Student: The target is a pyridoxamine 5'-phosphate oxidase N-terminal domain-containing protein from Actinomycetota, possibly just one domain of it.

Target sequence: MRWQEFEQAAPRIAALARERFTQEQLVLLGTVRRDGSPRISAVECDFTAADFCVGMMTPSTKASDLLRDPRVTAHSLPPGKENPLGDVKIFGRAVEVLDRREKDVYEDAIFARLDWRPPEPYHCFAFDITSAGFVRFEDGGRRWLAWREGEAEREEFLADGPC

Starting design, an 89-residue minibinder: GIDLEEFVEDFGDEEAARIMKAFAEKNPSEKFDKFLGEAVEIMRKYRGKKSAKSYMELEAAFKKLQKKYGMDSEEEIEFFDDLIDAFFL

A model of the two together, with the target as the first chain:
């Protein structure tokens, strides 16, 4: 599903993900190499009206991976020593955005935050989201949220054991 | 060259220096020596900058440099992507 639908289906994970991704404006992108092995890359990200998008300048190996095999994950950046915002991950399929108007919205979002526009040529991909997760360490344990398409969003608090 | 060793000492970016050194050893040429000198200057400009804007500017600078030197083989494209990630992350 598109980001806008995901916000309705999993509002808590979507809010936490939007916070992390708008604050960082980069994600770790998981893609599939030609030989089926995993690749992790840093990529730029932002939101349009309906989509969560990533961008990468041409040529790039991660863009070639997605054009061949659209299976994708986006993970929040590694924290420093402290991780107060928690970790977010989104899984799905990458759909190339070719429409100039949609690419203009993506560029305008980046420009509004960074006073910088991605120069052409670049690839823009929107996420067709299939599952998501969140984890955060909190006082006395950790908070875990999960969602899969067709299911309700779940939350668990996993308490620390006794000393 | 000496610039790679100086880069490691000055910036502490040991993984990026290893990637550059390994590439230079596999692809010895005057063209790639000039490329490596310009790549080091880009990294000096962005040293210690971890913002999203700095990443995007770094990526743009390296892709422009890649085009300037006609480095468009699959191995060369992977080298740039690995270098950017090793330096930034």

How does the binder sit?

Tutor: Its fourth helix lies across the target's Leu26, Ala42, Met57, Leu114 and Trp116. Its fifth meets the target loop from Pro59 to Thr61, along with Arg33 and Arg39. These structures and all binding effects, however plausible, are computed rather than measured.

Student: Each round mutates the working design, our best binder so far. Is glutamate 74 to glutamine tolerated without loss of affinity?

Tutor: Yes, with predicted affinity about unchanged. Glu74, in the fifth helix, only grazes the target's Arg34, and glutamine only grazes Thr61, so the charge seems to matter little. Glu74 stays.

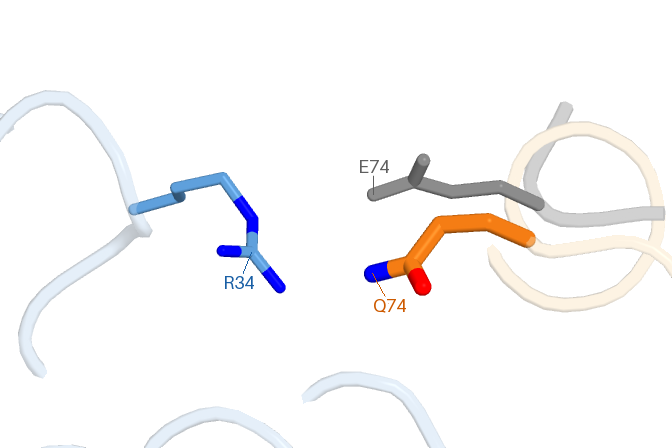
Glutamate 74 to glutamine near the target's Arg34, with the old side chain gray, the new one orange and target residues blue. The close-ups each come from a single predicted structure, whose polar contacts are dashed; the discussion ignores those that don't recur across predictions.

Student: Is tyrosine 55 to phenylalanine likely to make the binder stickier?

Tutor: Yes, likely stickier. Either ring rests on the target's Leu26 and Ala42 from the fourth helix. The hydroxyl's hydrogen bond to the Ala42 backbone goes, while the binder's Glu59 gains a salt bridge with the target's Lys62. Perhaps that bond never repays the cost of stripping water from the hydroxyl. Phe55 joins the working design.

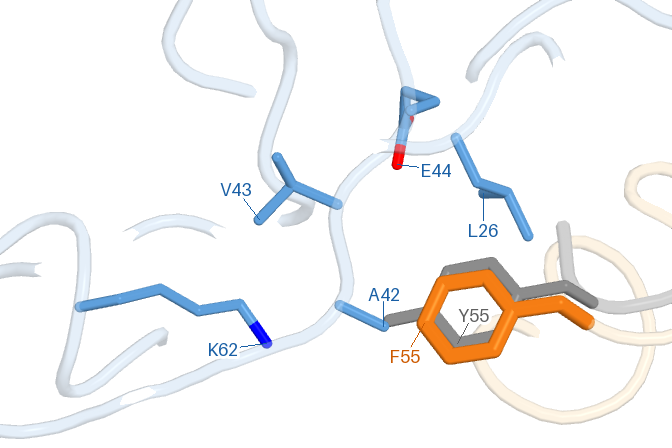
Tyrosine 55 to phenylalanine beside the target's Leu26 and Ala42.

Student: How does binding shift, if at all, with lysine 63 to arginine, isoleucine 77 to arginine and aspartate 81 to leucine?

Tutor: Predicted binding shifts sharply downward, leaving no reliable structure to inspect. All three original residues touch the target stretch from Met57 to Thr61, and leucine cannot reproduce Asp81's side-chain hydrogen bonding. No single mutation can be blamed, and none is kept.

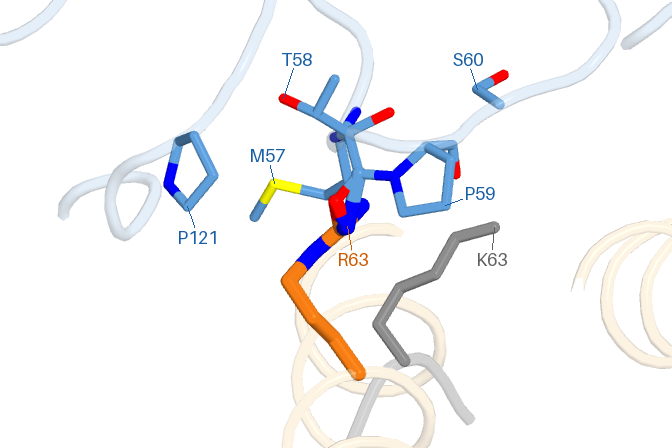
Lysine 63 to arginine, with the target's Met57 and Pro59.

Student: Is aspartate 81 to glutamate tolerated?

Tutor: Yes, and predicted affinity even improves. Asp81, in the fifth helix, hydrogen-bonds to the side chain and backbone of the target's Thr61. Glutamate keeps those bonds, nestles against Ser60 through Lys62, and forms a salt bridge with Lys62 as the binder's Glu59 loses its own. The extra reach probably helps here, and Glu81 is carried forward.

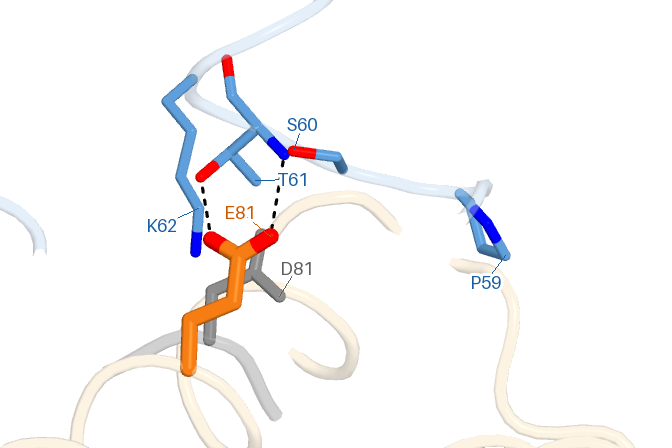
Aspartate 81 to glutamate by the target's Ser60, Thr61 and Lys62.

Student: Is glutamate 57 to lysine likely to make it stickier?

Tutor: No, likely unchanged. From the fourth helix, lysine lies against the target's Trp116, which glutamate only skims. That contact seems insufficient alone, and the working design stands.

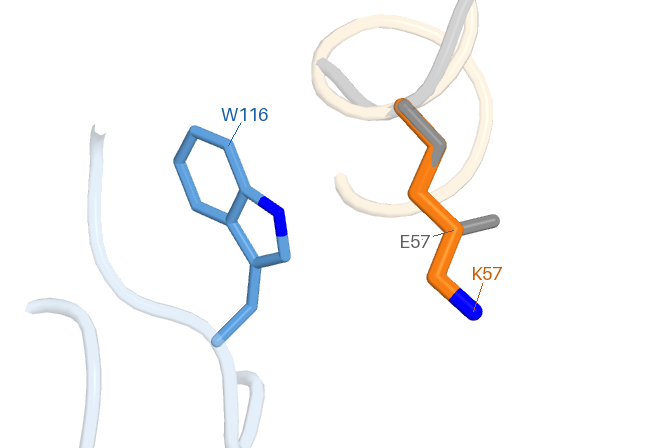
Glutamate 57 to lysine next to the target's Trp116.

Student: How does binding shift with alanine 52 to phenylalanine, glutamate 59 to aspartate and glutamine 66 to asparagine?

Tutor: It shifts far downward in the prediction. Along the fourth helix, Phe52 reaches beyond the target's Gln25 and Leu26 to Glu44, Leu114 and Trp116. Asp59 still meets target Met57, but Asn66 lets go of Pro59, and the binder's Met56, Ala60 and Ile77 each lose contact with a partner. The ring may wedge the surfaces apart, though the mutations aren't separated. All are dropped.

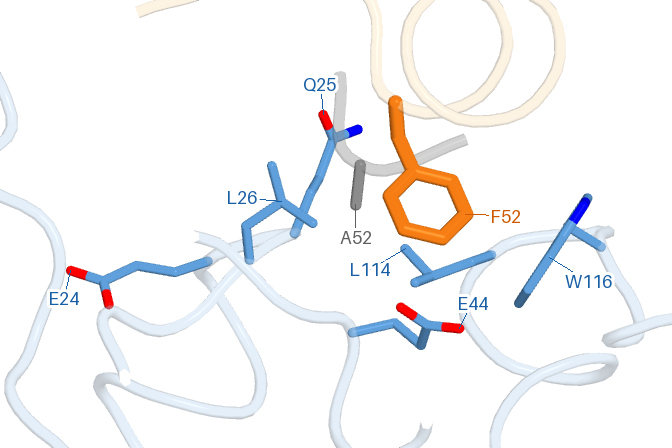
Alanine 52 to phenylalanine among the target's Gln25, Leu26, Glu44, Leu114 and Trp116.

Student: Are phenylalanine 55 to glutamate, lysine 63 to serine and leucine 89 to phenylalanine tolerated together?

Tutor: No, predicted affinity falls steeply, and the binder finds no dependable placement. Glu55 would bring charge to the target's greasy Leu26, Ser63 is probably too short to span Met57 and Pro59, and Phe89 enlarges a terminal residue that only brushes the target. Any could contribute, and we keep none.

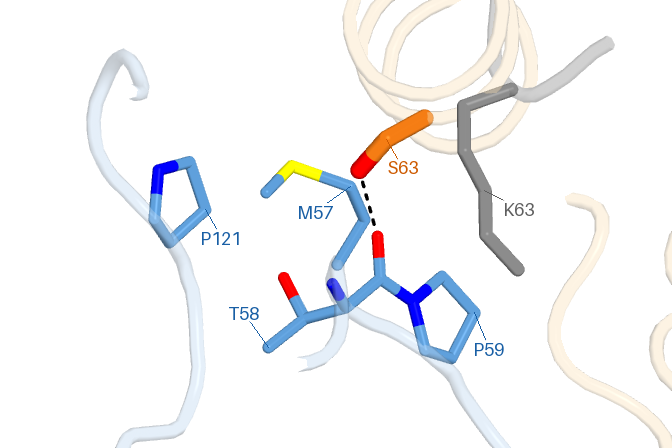
Lysine 63 to serine, with the target's Met57 and Pro59.

Student: Would serine 51 to glycine make it stickier?

Tutor: No, likely unchanged. Neither residue holds the target from this loop. Elsewhere, the binder's Lys53 and Leu89 gain packing while Phe88 loses some, apparently an even trade. The working design stays put.

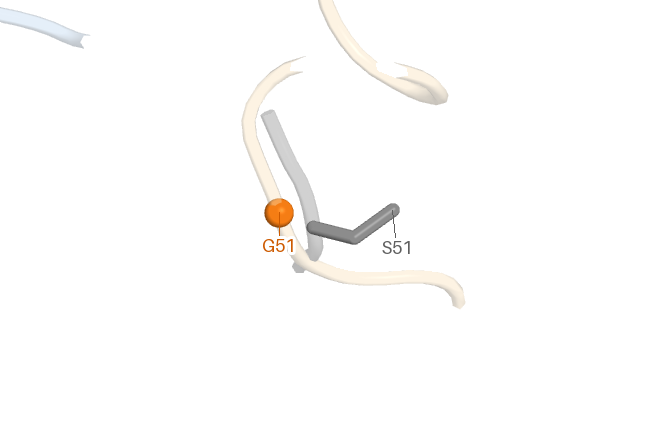
Serine 51 to glycine, with no target residue near enough to draw.

Student: How does binding shift with alanine 52 to arginine?

Tutor: Strongly downward, by prediction. Alanine tucks against the target's Gln25 and Leu26. Arginine gains a salt bridge with Glu44, but the binder's Phe55 comes off the target's Leu26 and Ala42, and its Met56 off Leu114. As with phenylalanine here, bulk seems to disturb the neighbors' packing. Ala52 stays.

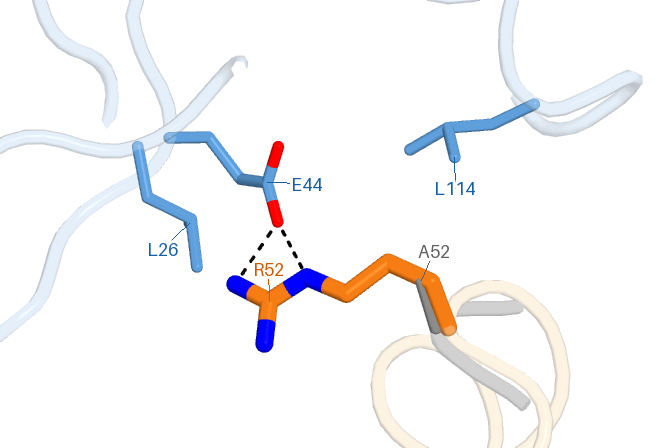
Alanine 52 to arginine near the target's Leu26, Glu44 and Leu114, with the old binder laid onto the new pose.

Student: Is lysine 67 to alanine tolerated?

Tutor: Yes, with computed affinity much the same. Neither side chain at this fourth-helix position makes lasting contact with the target, so there is probably little to lose. We retain Lys67.

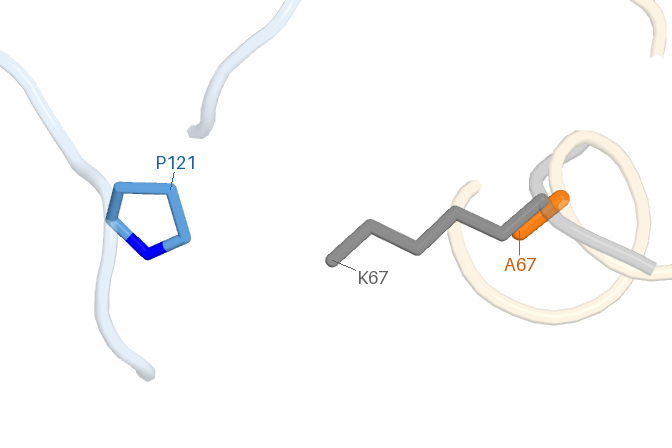
Lysine 67 to alanine, with the target's Pro121.

Student: Are glutamate 57 to tryptophan, alanine 60 to leucine and glutamate 78 to glutamine likely to make it stickier?

Tutor: No, likely less sticky. Trp57 leans on the target's Trp116, and Leu60 adds Pro119 to its Met57 contact. But Gln78 trades salt bridges with the target's Arg33 and Arg39 for hydrogen bonding to Arg39 alone. Lost charge pairing is a plausible cause, though not isolated. The set is discarded.

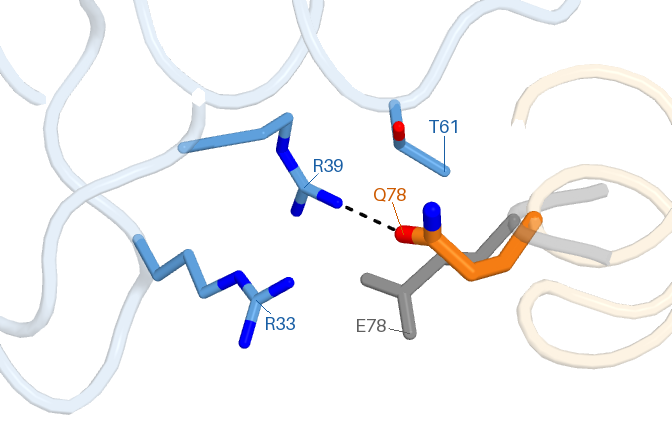
Glutamate 78 to glutamine facing the target's Arg33 and Arg39.

Student: How does binding shift with lysine 53 to glutamate?

Tutor: The modelled shift is downward. Lys53, in the fourth helix, hydrogen-bonds to the backbone of the target's Leu114. Glutamate cannot donate that bond and hardly reaches the residue, and the target's nearby Asp115 may repel it. Lys53 stays.

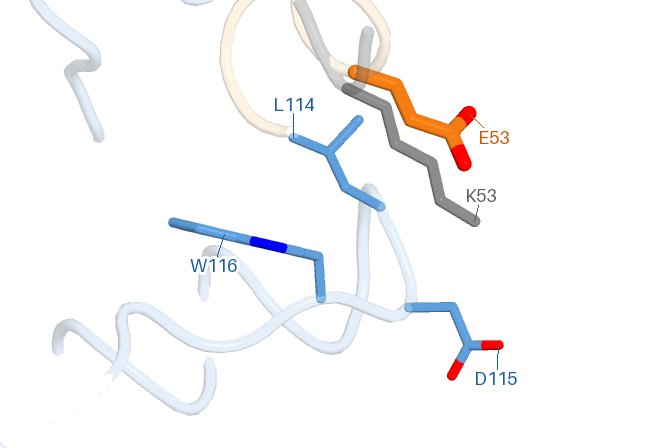
Lysine 53 to glutamate by the target's Leu114, Asp115 and Trp116.

Student: Is lysine 63 to valine tolerated?

Tutor: No, predicted affinity is lost. Valine still touches the target's Met57 but gives up the hydrogen bond to the Pro59 backbone. Lysine apparently suits this spot by offering both a greasy stem and a donor tip, so it remains.

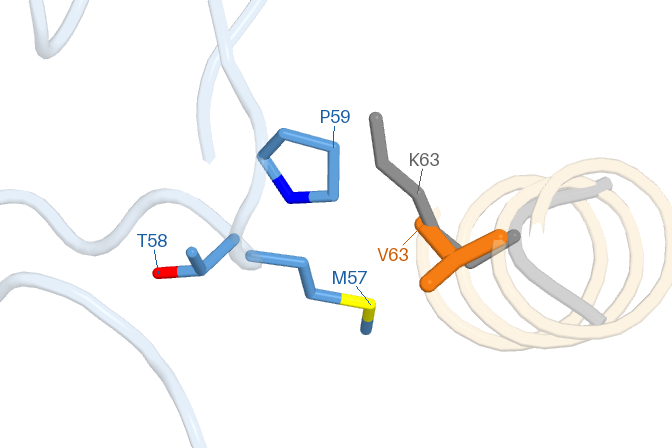
Lysine 63 to valine beside the target's Met57 and Pro59.

Student: Would aspartate 85 to glutamate make it stickier?

Tutor: No, likely less sticky. Both acids hydrogen-bond from the fifth helix to the backbone of the target's Ala42. Glutamate also presses on Ser41 and Ala42, while the binder's Glu81 slips off target Ser60 and its Phe88 off Leu26. The extra length may crowd this spot, and Asp85 stays.

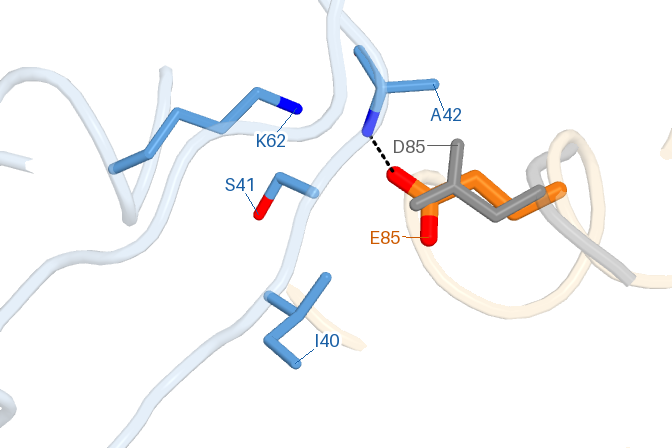
Aspartate 85 to glutamate against the target's Ser41 and Ala42.

Student: How does binding shift with glutamate 81 to serine?

Tutor: It is predicted to shift downward. Serine, short and uncharged, loses both the hydrogen bonding to the target's Thr61 and the Lys62 salt bridge, which probably explains the drop. We keep Glu81.

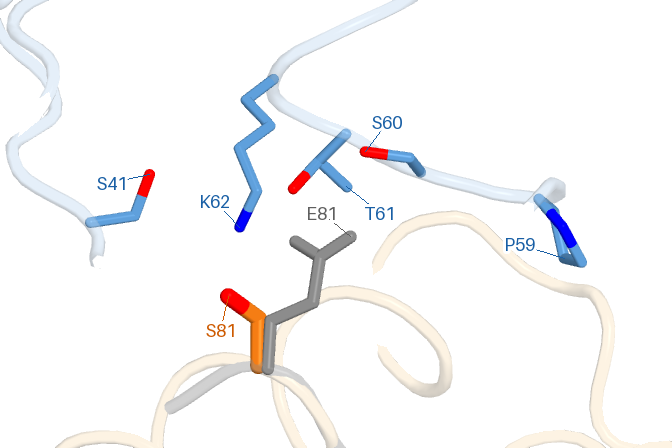
Glutamate 81 to serine near the target's Ser41, Thr61 and Lys62.

Student: Are lysine 53 to serine, lysine 63 to isoleucine and glutamate 81 to alanine tolerated together?

Tutor: No, predicted affinity drops greatly, with no trustworthy complex emerging. The mutations remove side chains that hydrogen-bond to the target's Leu114, Pro59 and Thr61. That fits the single substitutions at these positions, though each one's share is unknown. None is kept.

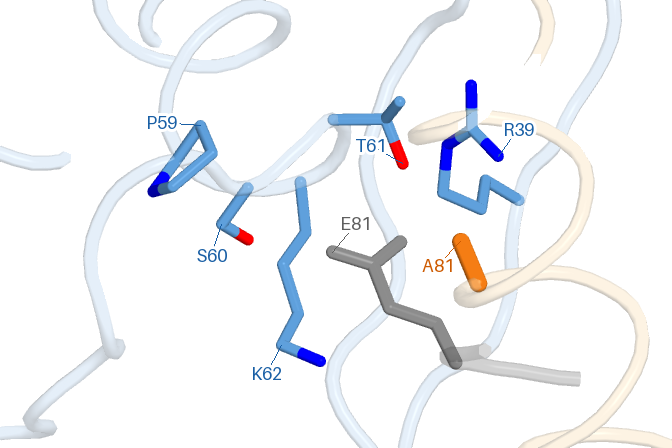
Glutamate 81 to alanine, with the target's Ser60, Thr61 and Lys62.

Student: Are serine 51 to glycine, glutamate 57 to lysine and phenylalanine 80 to valine likely to make it stickier?

Tutor: Yes, likely stickier. Gly51 skims the target's Leu26, the binder's Lys57 and Lys53 settle on Trp116, and its Met56 exchanges target Leu114 for Pro118. Position 80 has no stable target contact either way. The first two mutations are neutral alone and Val80 never appears alone, so the contacts leave the gain unexplained. All three enter the working design.

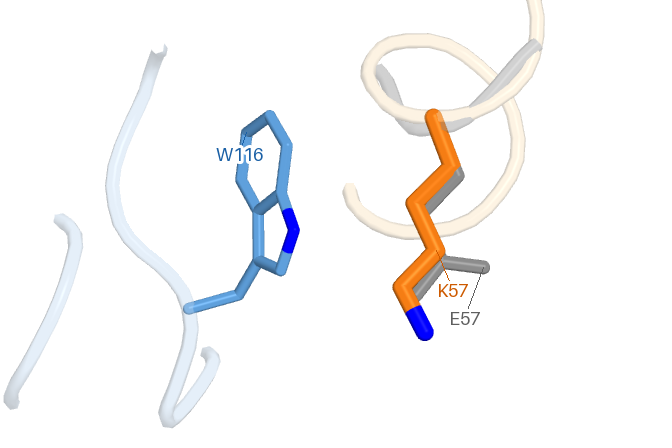
Glutamate 57 to lysine alongside the target's Trp116.

Student: How does binding shift with lysine 57 to glutamine, isoleucine 77 to threonine and glutamate 81 to aspartate?

Tutor: Predicted binding doesn't appreciably shift. Gln57 still rests on the target's Trp116, and Thr77 on Pro59 and Ser60, though no longer Thr61. Asp81 packs less but preserves the Thr61 hydrogen bonds and Lys62 salt bridge, suggesting either acid can serve in this setting. The working design stands.

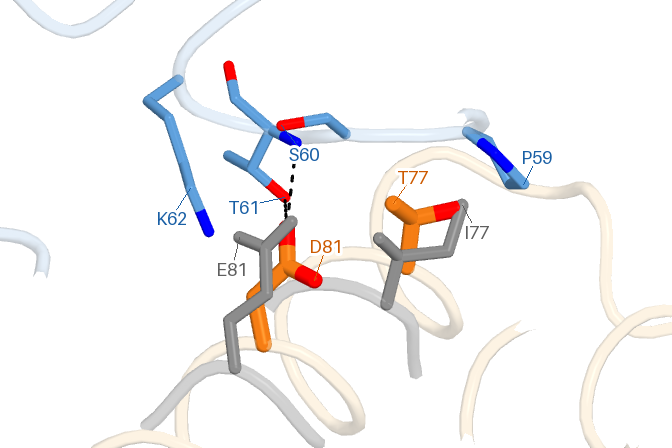
Glutamate 81 to aspartate and isoleucine 77 to threonine along the target's Pro59 to Lys62.

Student: Which design comes out best?

Tutor: The one carrying Gly51, Phe55, Lys57, Val80 and Glu81. It is predicted to bind far better than the start, with a confidently modelled interface.

Final sequence: GIDLEEFVEDFGDEEAARIMKAFAEKNPSEKFDKFLGEAVEIMRKYRGKKGAKSFMKLEAAFKKLQKKYGMDSEEEIEFVEDLIDAFFL

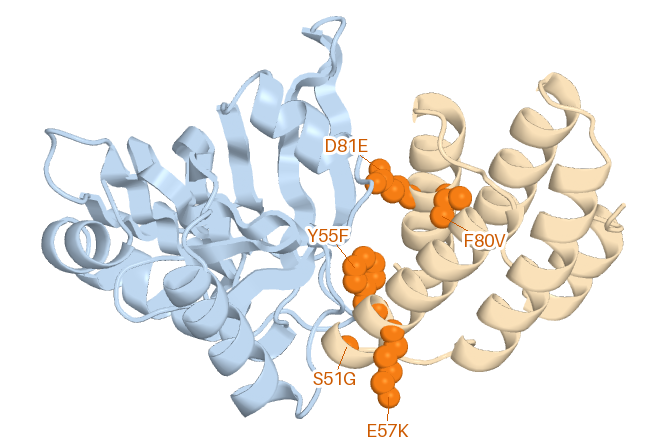
The final complex, target pale blue and binder pale orange, with side chains that differ from the start as orange spheres.

Student: What does this target want from a binder?

Tutor: On the binder's fourth helix, the predictions favor small Ala52 and nonpolar Phe55 against the target's Leu26, with Met56 lying on Trp116. They favor lysines at binder positions 53 and 63, donating hydrogen bonds to the target backbone at Leu114 and Pro59.

On the fifth helix, they favor acids: one at 81, preferably glutamate, for the target's Thr61 and Lys62, a short aspartate at 85 for the Ala42 backbone, and probably Glu78 for Arg33 and Arg39.

They argue against bulk at binder position 52, extra length at 85, and stripping the charged tips from 53, 63 or 81. An added contact tends not to pay when it dislodges its neighbors.